Reading a Nanobody Interface on a DUF192 Domain

Start with E99, an acid on a strand of the target. Its neighbors at this site are mostly greasy: F44, F46 and F97 on strands, L23 and L27 on a helix. Loops complete the surface, with G53, V54 and G55 in one and V87 in another. What should a binder place against such a mixture?

The target is a DUF192 domain-containing protein from Bacteria, and the binder is a nanobody, a single antibody domain. Structures and rankings here are all computed; no experiment stands behind them. Residues are numbered sequentially along each chain shown, so the nanobody numbers follow no antibody scheme.

Target sequence: MTLETSWLSWGEAKLSIEVAFSLEDKLQGLSGRPFLPEDQGLLFLFDPPERAGVGMQGVGFPLSVAFLSDAFKILAFHDLMPDDPEVLVAPQPIRAFLEVNQGWFERKGLQVGDHLAFTEQARWIRPPRRMGFV
Starting nanobody: QVQLVESGGGLVQAGGSLRLSCAASGSLFSIMNMGWYRQAPGKQRELVAAIDSGGSTEYADSVKGRFTLSRDNAKNTVYLQMNSLKPEDTAVYYCNVQNRVSYWGQGTQVTVSS

Folding the sequences together gives this model.
């Protein structure tokens, strides 16, 4: 499992993230985890943007998901349960979806329409790479 | 992106059989969890059968004993053998990958006439 790590920010707040970039990472690299640390997220990144489907196969704990536009604007929040058989399909092309522990977005006061940014973003929107990736 | 191509649908008389196939593109089939869903006119899409990457299967109660799902990792293909078909099995059948991200085929029509 070779997920890159990065940070997202909004105002003075930050969230540590892992990034699922390759098809293999998106299919497999997240299933089987026993938990997600409270202030850590998992970002699924689509380049180009696509109308992604999201399922809970292999995830044993509740999640909240935010769909993010090309500009990393929050488009919607959804709560997902481990036994939910439904596949959640984005209503429009998305750059990413961000997974966190259920309720985390509310605890941080995030709302639809808020923009997230990579801490190192300045002049580009791709997630930055950490030293020692692999 | 995973491309999924369904085949084997058609018109069949009640009591008959059909075999649906779904071929997946690429080299990652062995880690894919695969499913078949169906949607009849005016109804919501429902799970029919699923098979995980290890070969474990699950079936909707309405098809248990009549439908059999299998996979062939060498051919990147799942097969749904549908026996003892009933008019209520009439639907568009969709193959999907149902990992953390999901992908869908275009669907194949199955029509069971009385």

Two binder loops do most of the work in the starting model. From CDR1, L28, I31 and M32 lie against the target's helix. From CDR3, N99 to Y103 run between that helix and the target's loops. The starting design is the first parent, and each trial changes the parent of the moment. Try to answer each question before reading on.

Trial 1. Problem: R100 sits in the middle of the binder's CDR3. The mutation R100T replaces a long, positively charged side chain with a short, neutral one. Does R100T make this nanobody a better binder? Solution: No, it is predicted to be a much worse one, and the starting design stays the parent. In the parent, R100 forms a salt bridge with the target's E99, lies against F44 and V59, and bonds to G55 through both its backbone and its side chain. With T100 the model finds no placement it can trust, so no new contacts can be read. A likely reason is charge: threonine cannot pair with E99.

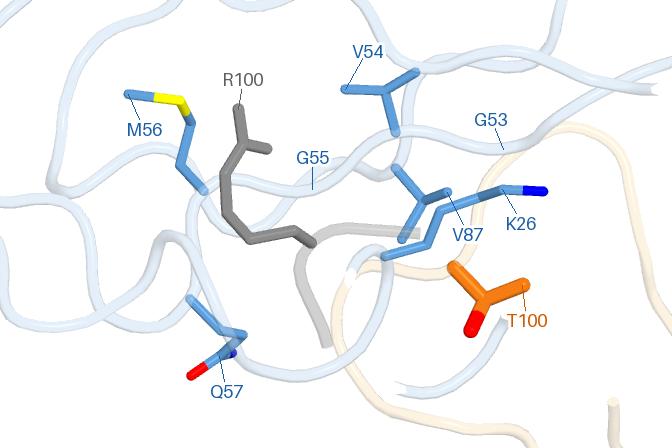
Close-up of R100T laid onto the earlier design's pose, old side chain gray and new one orange, with target residues K26, G53, V54, G55, M56, Q57 and V87 in blue. Dashes in these pictures mark polar contacts in a single prediction; the text follows the consensus of the predictions, so the two can differ.

Trial 2. Problem: L28 is in the binder's CDR1, facing the target's helix. L28M exchanges one hydrophobic side chain for another that is longer and unbranched. Is binding lost with L28M? Solution: Yes, predicted binding declines, and the parent is unchanged. L28 touches L23, E24 and L27 on the target, whereas M28 keeps only E24. The two leucine neighbors are the ones that drop away. Hydrophobic character alone seems not to be enough here; the shape of leucine probably suits this patch better.

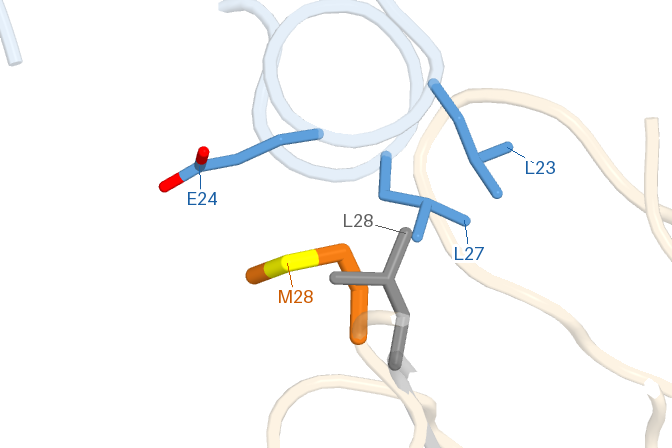
Close-up of L28M, with target residues L23, E24 and L27.

Trial 3. Problem: N99 comes just before R100 in CDR3. N99L removes a polar amide and puts a greasy side chain of similar size in its place. Would N99L be a gain or a loss for binding to the target? Solution: A large loss, by prediction, so the starting design remains the parent. The side chain of N99 makes a hydrogen bond to the backbone of the target's L27 and also rests against that residue. L99 yields no dependable pose. Leucine's side chain cannot make a hydrogen bond, which plausibly accounts for much of the fall.

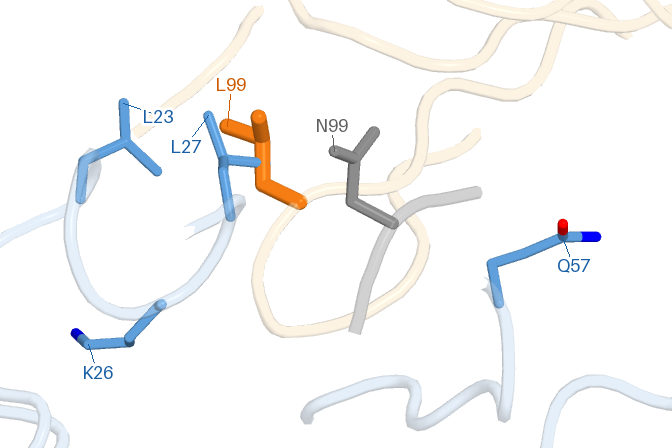
Close-up of N99L laid onto the earlier design's pose, with target residues L23, K26, L27 and Q57.

Trial 4. Problem: V97 lies at the start of CDR3, near the edge of the contact area. V97T keeps the size almost the same but adds a hydroxyl group. Does V97T give a better binder? Solution: No, a worse one is predicted, and the parent stands. V97 has only a faint contact with the target's L27, and T97 has no lasting contact at all. Elsewhere the picture is mixed. The binder's Q1 reaches E50, Y37 bonds to the backbone of P85, and R100 gains a backbone bond with L27, while V101 loses F44 and F97. These contacts do not clearly explain the lower rank.

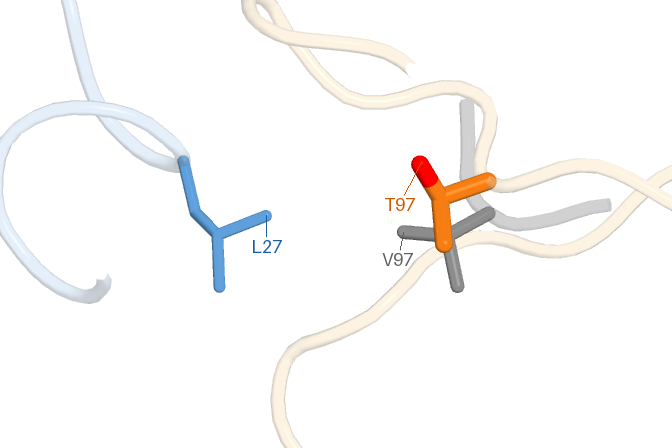
Close-up of V97T, with target residue L27.

Trial 5. Problem: S102 is in the later part of CDR3, against the target's glycine-containing loop. S102A strips away a hydroxyl and leaves a small, nonpolar side chain. Is binding lost with S102A? Solution: No, it is predicted to improve, and the design carrying A102 becomes the new parent. The backbone bond between position 102 and G53 survives, as does the contact with G53, while V87 is exchanged for V54 as a neighbor. Q1 now touches E50, Y103 forms a hydrogen bond to E50, and V101 gains a backbone bond with K26. V101 also gives up F44 and F97, just as it does in trial 4, so that loss by itself does not settle a ranking. Perhaps a small nonpolar side chain simply suits a neighbor like V54.

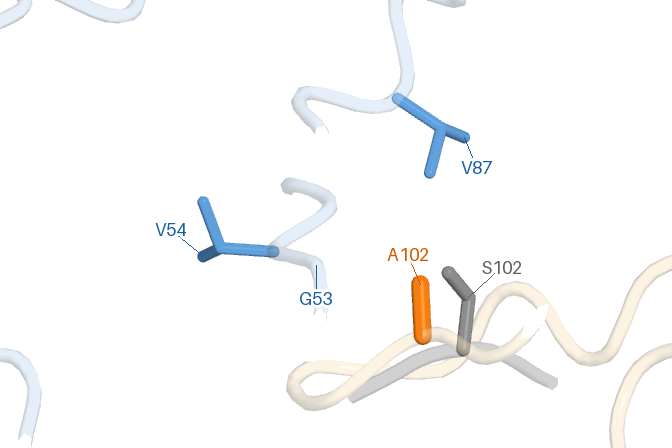
Close-up of S102A, with target residues G53, V54 and V87.

Trial 6. Problem: Return to position 100, now with A102 in place. R100G removes the entire arginine side chain. Would R100G be a gain or a loss for binding to the target? Solution: A gain, according to the prediction, and the design with G100 and A102 becomes the parent. This is surprising, because the salt bridge with E99 disappears, along with the side chain's bond to G55 and its contacts with Q28, G29, F44 and V59. What remains is the backbone of residue 100, still bonded to L27 and G55. Q98 adds a backbone bond with Q57, but Q1 and Y103 lose E50, and W104 loses V89. The contact count offers no full explanation. One cautious reading is that having no side chain to accommodate is worth more here than the arginine's contacts.

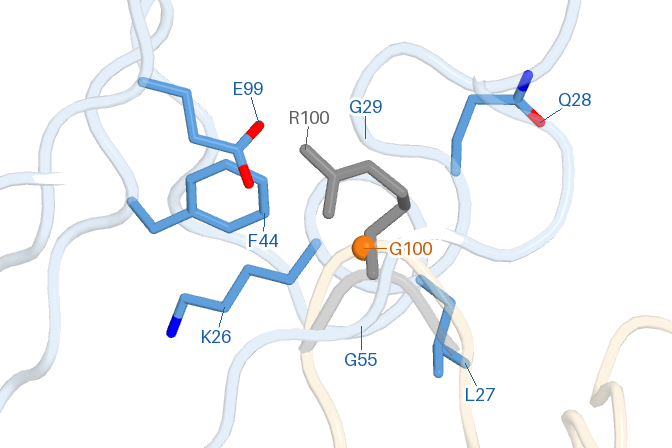
Close-up of R100G, with target residues K26, L27, Q28, G29, F44, G55 and E99.

Trial 7. Problem: Position 102 now holds alanine. A102N installs a larger, polar side chain that can form hydrogen bonds. Does A102N make the parent a better binder? Solution: No, a much worse one is predicted, and the parent keeps A102. The asparagine does find a partner, bonding to the backbone of the target's R51 and touching A52. In exchange, position 102 loses its backbone bond with G53 and its contact with V54. Other bonds go too: Y37 to the backbone of P85, Q98 with Q57, and the backbone bond of N99 with G55. The added bulk and polarity probably fit this spot poorly.

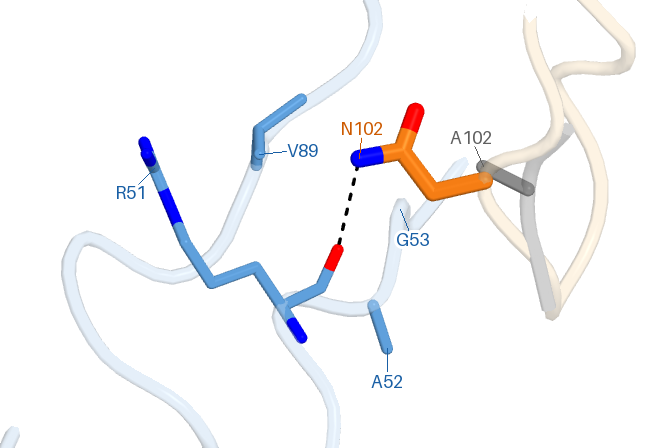
Close-up of A102N, the old binder laid onto the new pose, with target residues R51, A52, G53 and V89.

Trial 8. Problem: Position 100 is now glycine. G100M adds a long, flexible, hydrophobic side chain, with F44 not far away. Is binding lost with G100M? Solution: Yes, the prediction falls steeply, and G100 stays in the parent. The glycine holds the target through backbone bonds with L27 and G55. M100 gives no reliable pose, so the fate of those bonds is unknown. The likely trouble is size, since methionine brings a side chain where the parent has none.

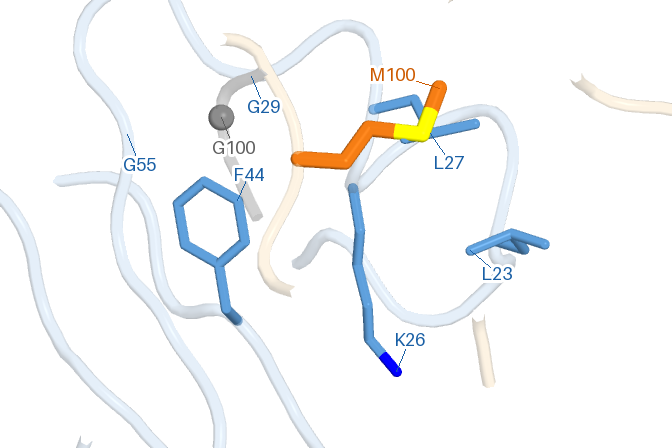
Close-up of G100M laid onto the earlier design's pose, with target residues L23, K26, L27, G29, F44 and G55.

Trial 9. Problem: N99L returns, this time beside G100 and A102. The surroundings have changed, so the question is worth asking again. Would N99L be a gain or a loss now? Solution: Still a large loss in the prediction, and the parent is kept. N99 here has its side-chain bond to the backbone of L27, its contact with L27, and a backbone bond with G55. With L99 the model again offers no pose worth reading. The same inference holds as before: leucine cannot replace the amide's hydrogen bond.

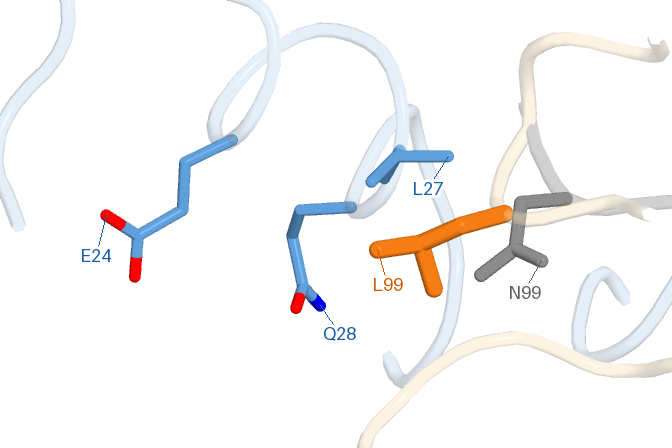
Close-up of N99L in the later parent, laid onto the earlier design's pose, with target residues E24, L27 and Q28.

Trial 10. Problem: If the amide matters, can it sit on a longer arm? N99Q keeps the same chemical group and lengthens the side chain by one carbon. Does N99Q make a better binder? Solution: No, a far worse one is expected, and N99 stays. Q99 still bonds to the backbone of L27 and still touches that residue. The losses are around it: its own backbone bond with G55, the bond of G100 with L27, and the contact of A102 with V54. So the amide is not sufficient, and the extra length probably disturbs the neighboring backbone.

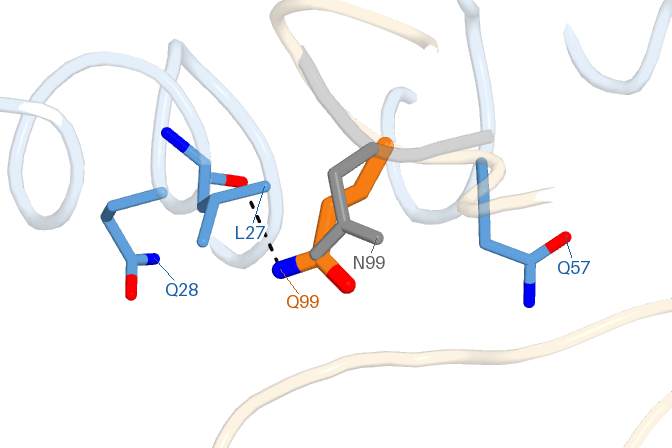
Close-up of N99Q, with target residues L27, Q28 and Q57.

Trial 11. Problem: I31 is in CDR1, facing the target's helix. I31T makes the side chain smaller and more polar. Is binding lost with I31T? Solution: Yes, a decline is predicted, and the parent keeps I31. Isoleucine rests against the target's L27, while T31 makes only marginal contact with it. That fits simple chemistry: a smaller, partly polar side chain offers leucine less hydrophobic surface.

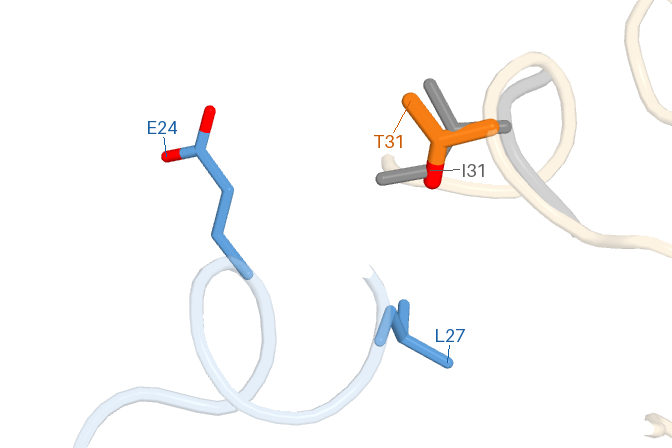
Close-up of I31T, with target residues E24 and L27.

Trial 12. Problem: Position 100 is tested with a branched side chain. G100I is hydrophobic, like much of the surface nearby. Would G100I be a gain or a loss for binding? Solution: A large loss, as modelled, and G100 remains. The binder settles in a different pose, where I100 lies against G53 and V87 and no longer has the backbone bonds with L27 and G55. New greasy contacts do not make up for that. Bulk at this position is again the probable cause.

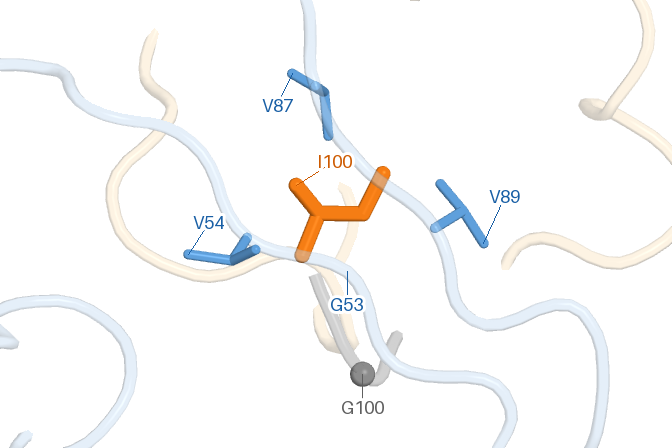
Close-up of G100I, the old binder laid onto the new pose, with target residues G53, V54, V87 and V89.

Trial 13. Problem: V101 follows G100 in CDR3 and faces a hydrophobic part of the target. V101I adds a single carbon. Does V101I make a better binder? Solution: No, a worse one is predicted, though not drastically so, and V101 stays. The residue's own contacts look the same before and after: a backbone bond with K26, and contact with K26, L27 and F46. The one listed loss is next door, where A102 no longer touches V54. The contacts explain little, though the extra carbon may crowd the site slightly.

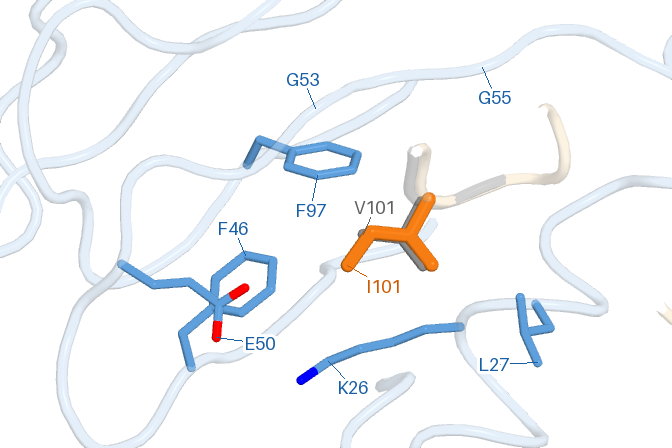
Close-up of V101I, with target residues K26, L27, F46, E50, G53, G55 and F97.

Trial 14. Problem: Y103 is near the end of CDR3, by the target's helix. Y103H trades a large aromatic ring for a smaller, more polar one. Is binding lost with Y103H? Solution: Yes, and heavily, in the prediction; the parent keeps Y103. The tyrosine lies against the target's L23. H103 leaves the model without a trustworthy pose, so its contacts are unknown. Histidine's smaller, more polar ring is probably a poorer partner for leucine.

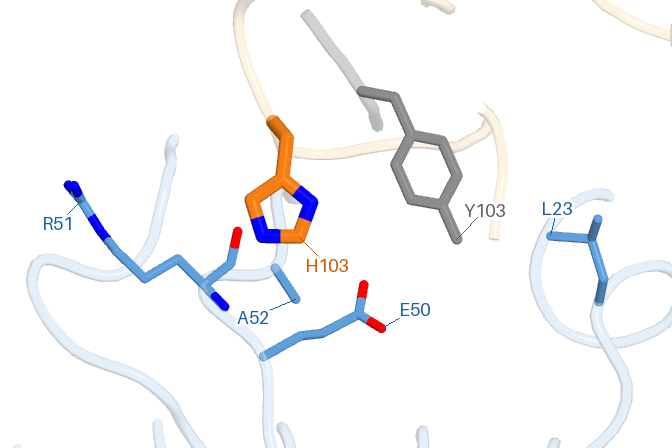
Close-up of Y103H laid onto the earlier design's pose, with target residues L23, E50, R51 and A52.

Trial 15. Problem: Position 100 comes up once more, with leucine. G100L adds a hydrophobic side chain branched farther out than isoleucine's. Would G100L be a gain or a loss? Solution: A large loss is predicted, and G100 is retained. The parent's backbone bonds with L27 and G55 cannot be traced in the variant, because L100 gives no dependable pose. Size is again the simplest explanation, as it is for methionine and isoleucine.

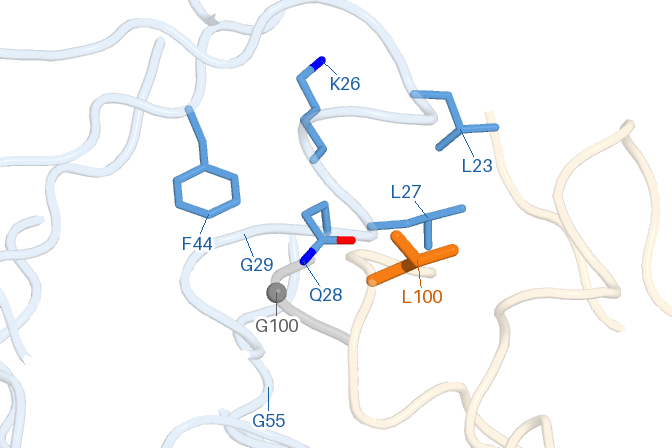
Close-up of G100L laid onto the earlier design's pose, with target residues L23, K26, L27, Q28, G29, F44 and G55.

The overall best is therefore the parent that emerges from trial 6, the starting nanobody with S102A + R100G. It is predicted to be far better than the start, and its modelled interface is a confident one.

Final nanobody: QVQLVESGGGLVQAGGSLRLSCAASGSLFSIMNMGWYRQAPGKQRELVAAIDSGGSTEYADSVKGRFTLSRDNAKNTVYLQMNSLKPEDTAVYYCNVQNGVAYWGQGTQVTVSS

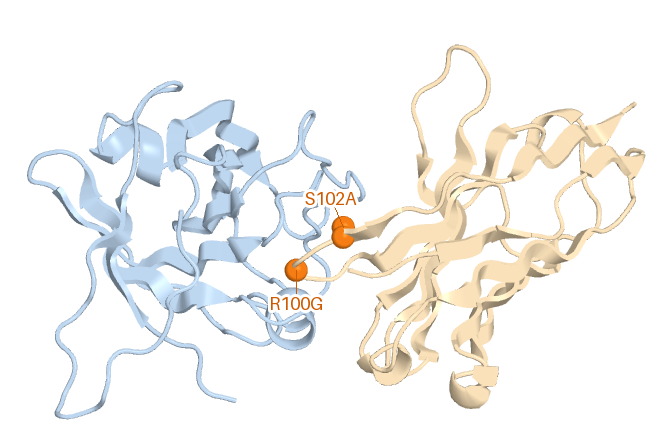
The whole final complex, target pale blue and binder pale orange, with the side chains that differ from the start shown as orange spheres.

What does this target want from a binder? The predictions favor a CDR3 that holds on largely through its backbone, with small residues where it runs close. At position 100 they favor glycine, which keeps the bonds to L27 and G55. Methionine, isoleucine and leucine all rank far below it. Arginine is workable, with its salt bridge to E99, but threonine in its place is not favored. Glycine's advantage over arginine is seen only with A102 present. At position 102, small and nonpolar is best: alanine ranks above serine, and asparagine falls far behind.

Position 99 calls for asparagine itself, with both its amide and its length, since leucine fails twice and glutamine once. Position 101 favors valine over the slightly larger isoleucine, and position 103 favors tyrosine over histidine against L23. In CDR1, the helix residues L23 and L27 favor hydrophobic side chains of a suitable shape, leucine at 28 and isoleucine at 31. Valine is preferred to threonine at 97, for reasons the contacts leave open.

Other contacts, such as V2 with L23, M32 with L27 and Y37 with P85, appear in the final model but are never tested by mutation. What to avoid, then, is bulk at 100 and 102, lost polarity or added length at 99, and added polarity at 31. Each of these remains a computed preference, waiting for an experiment.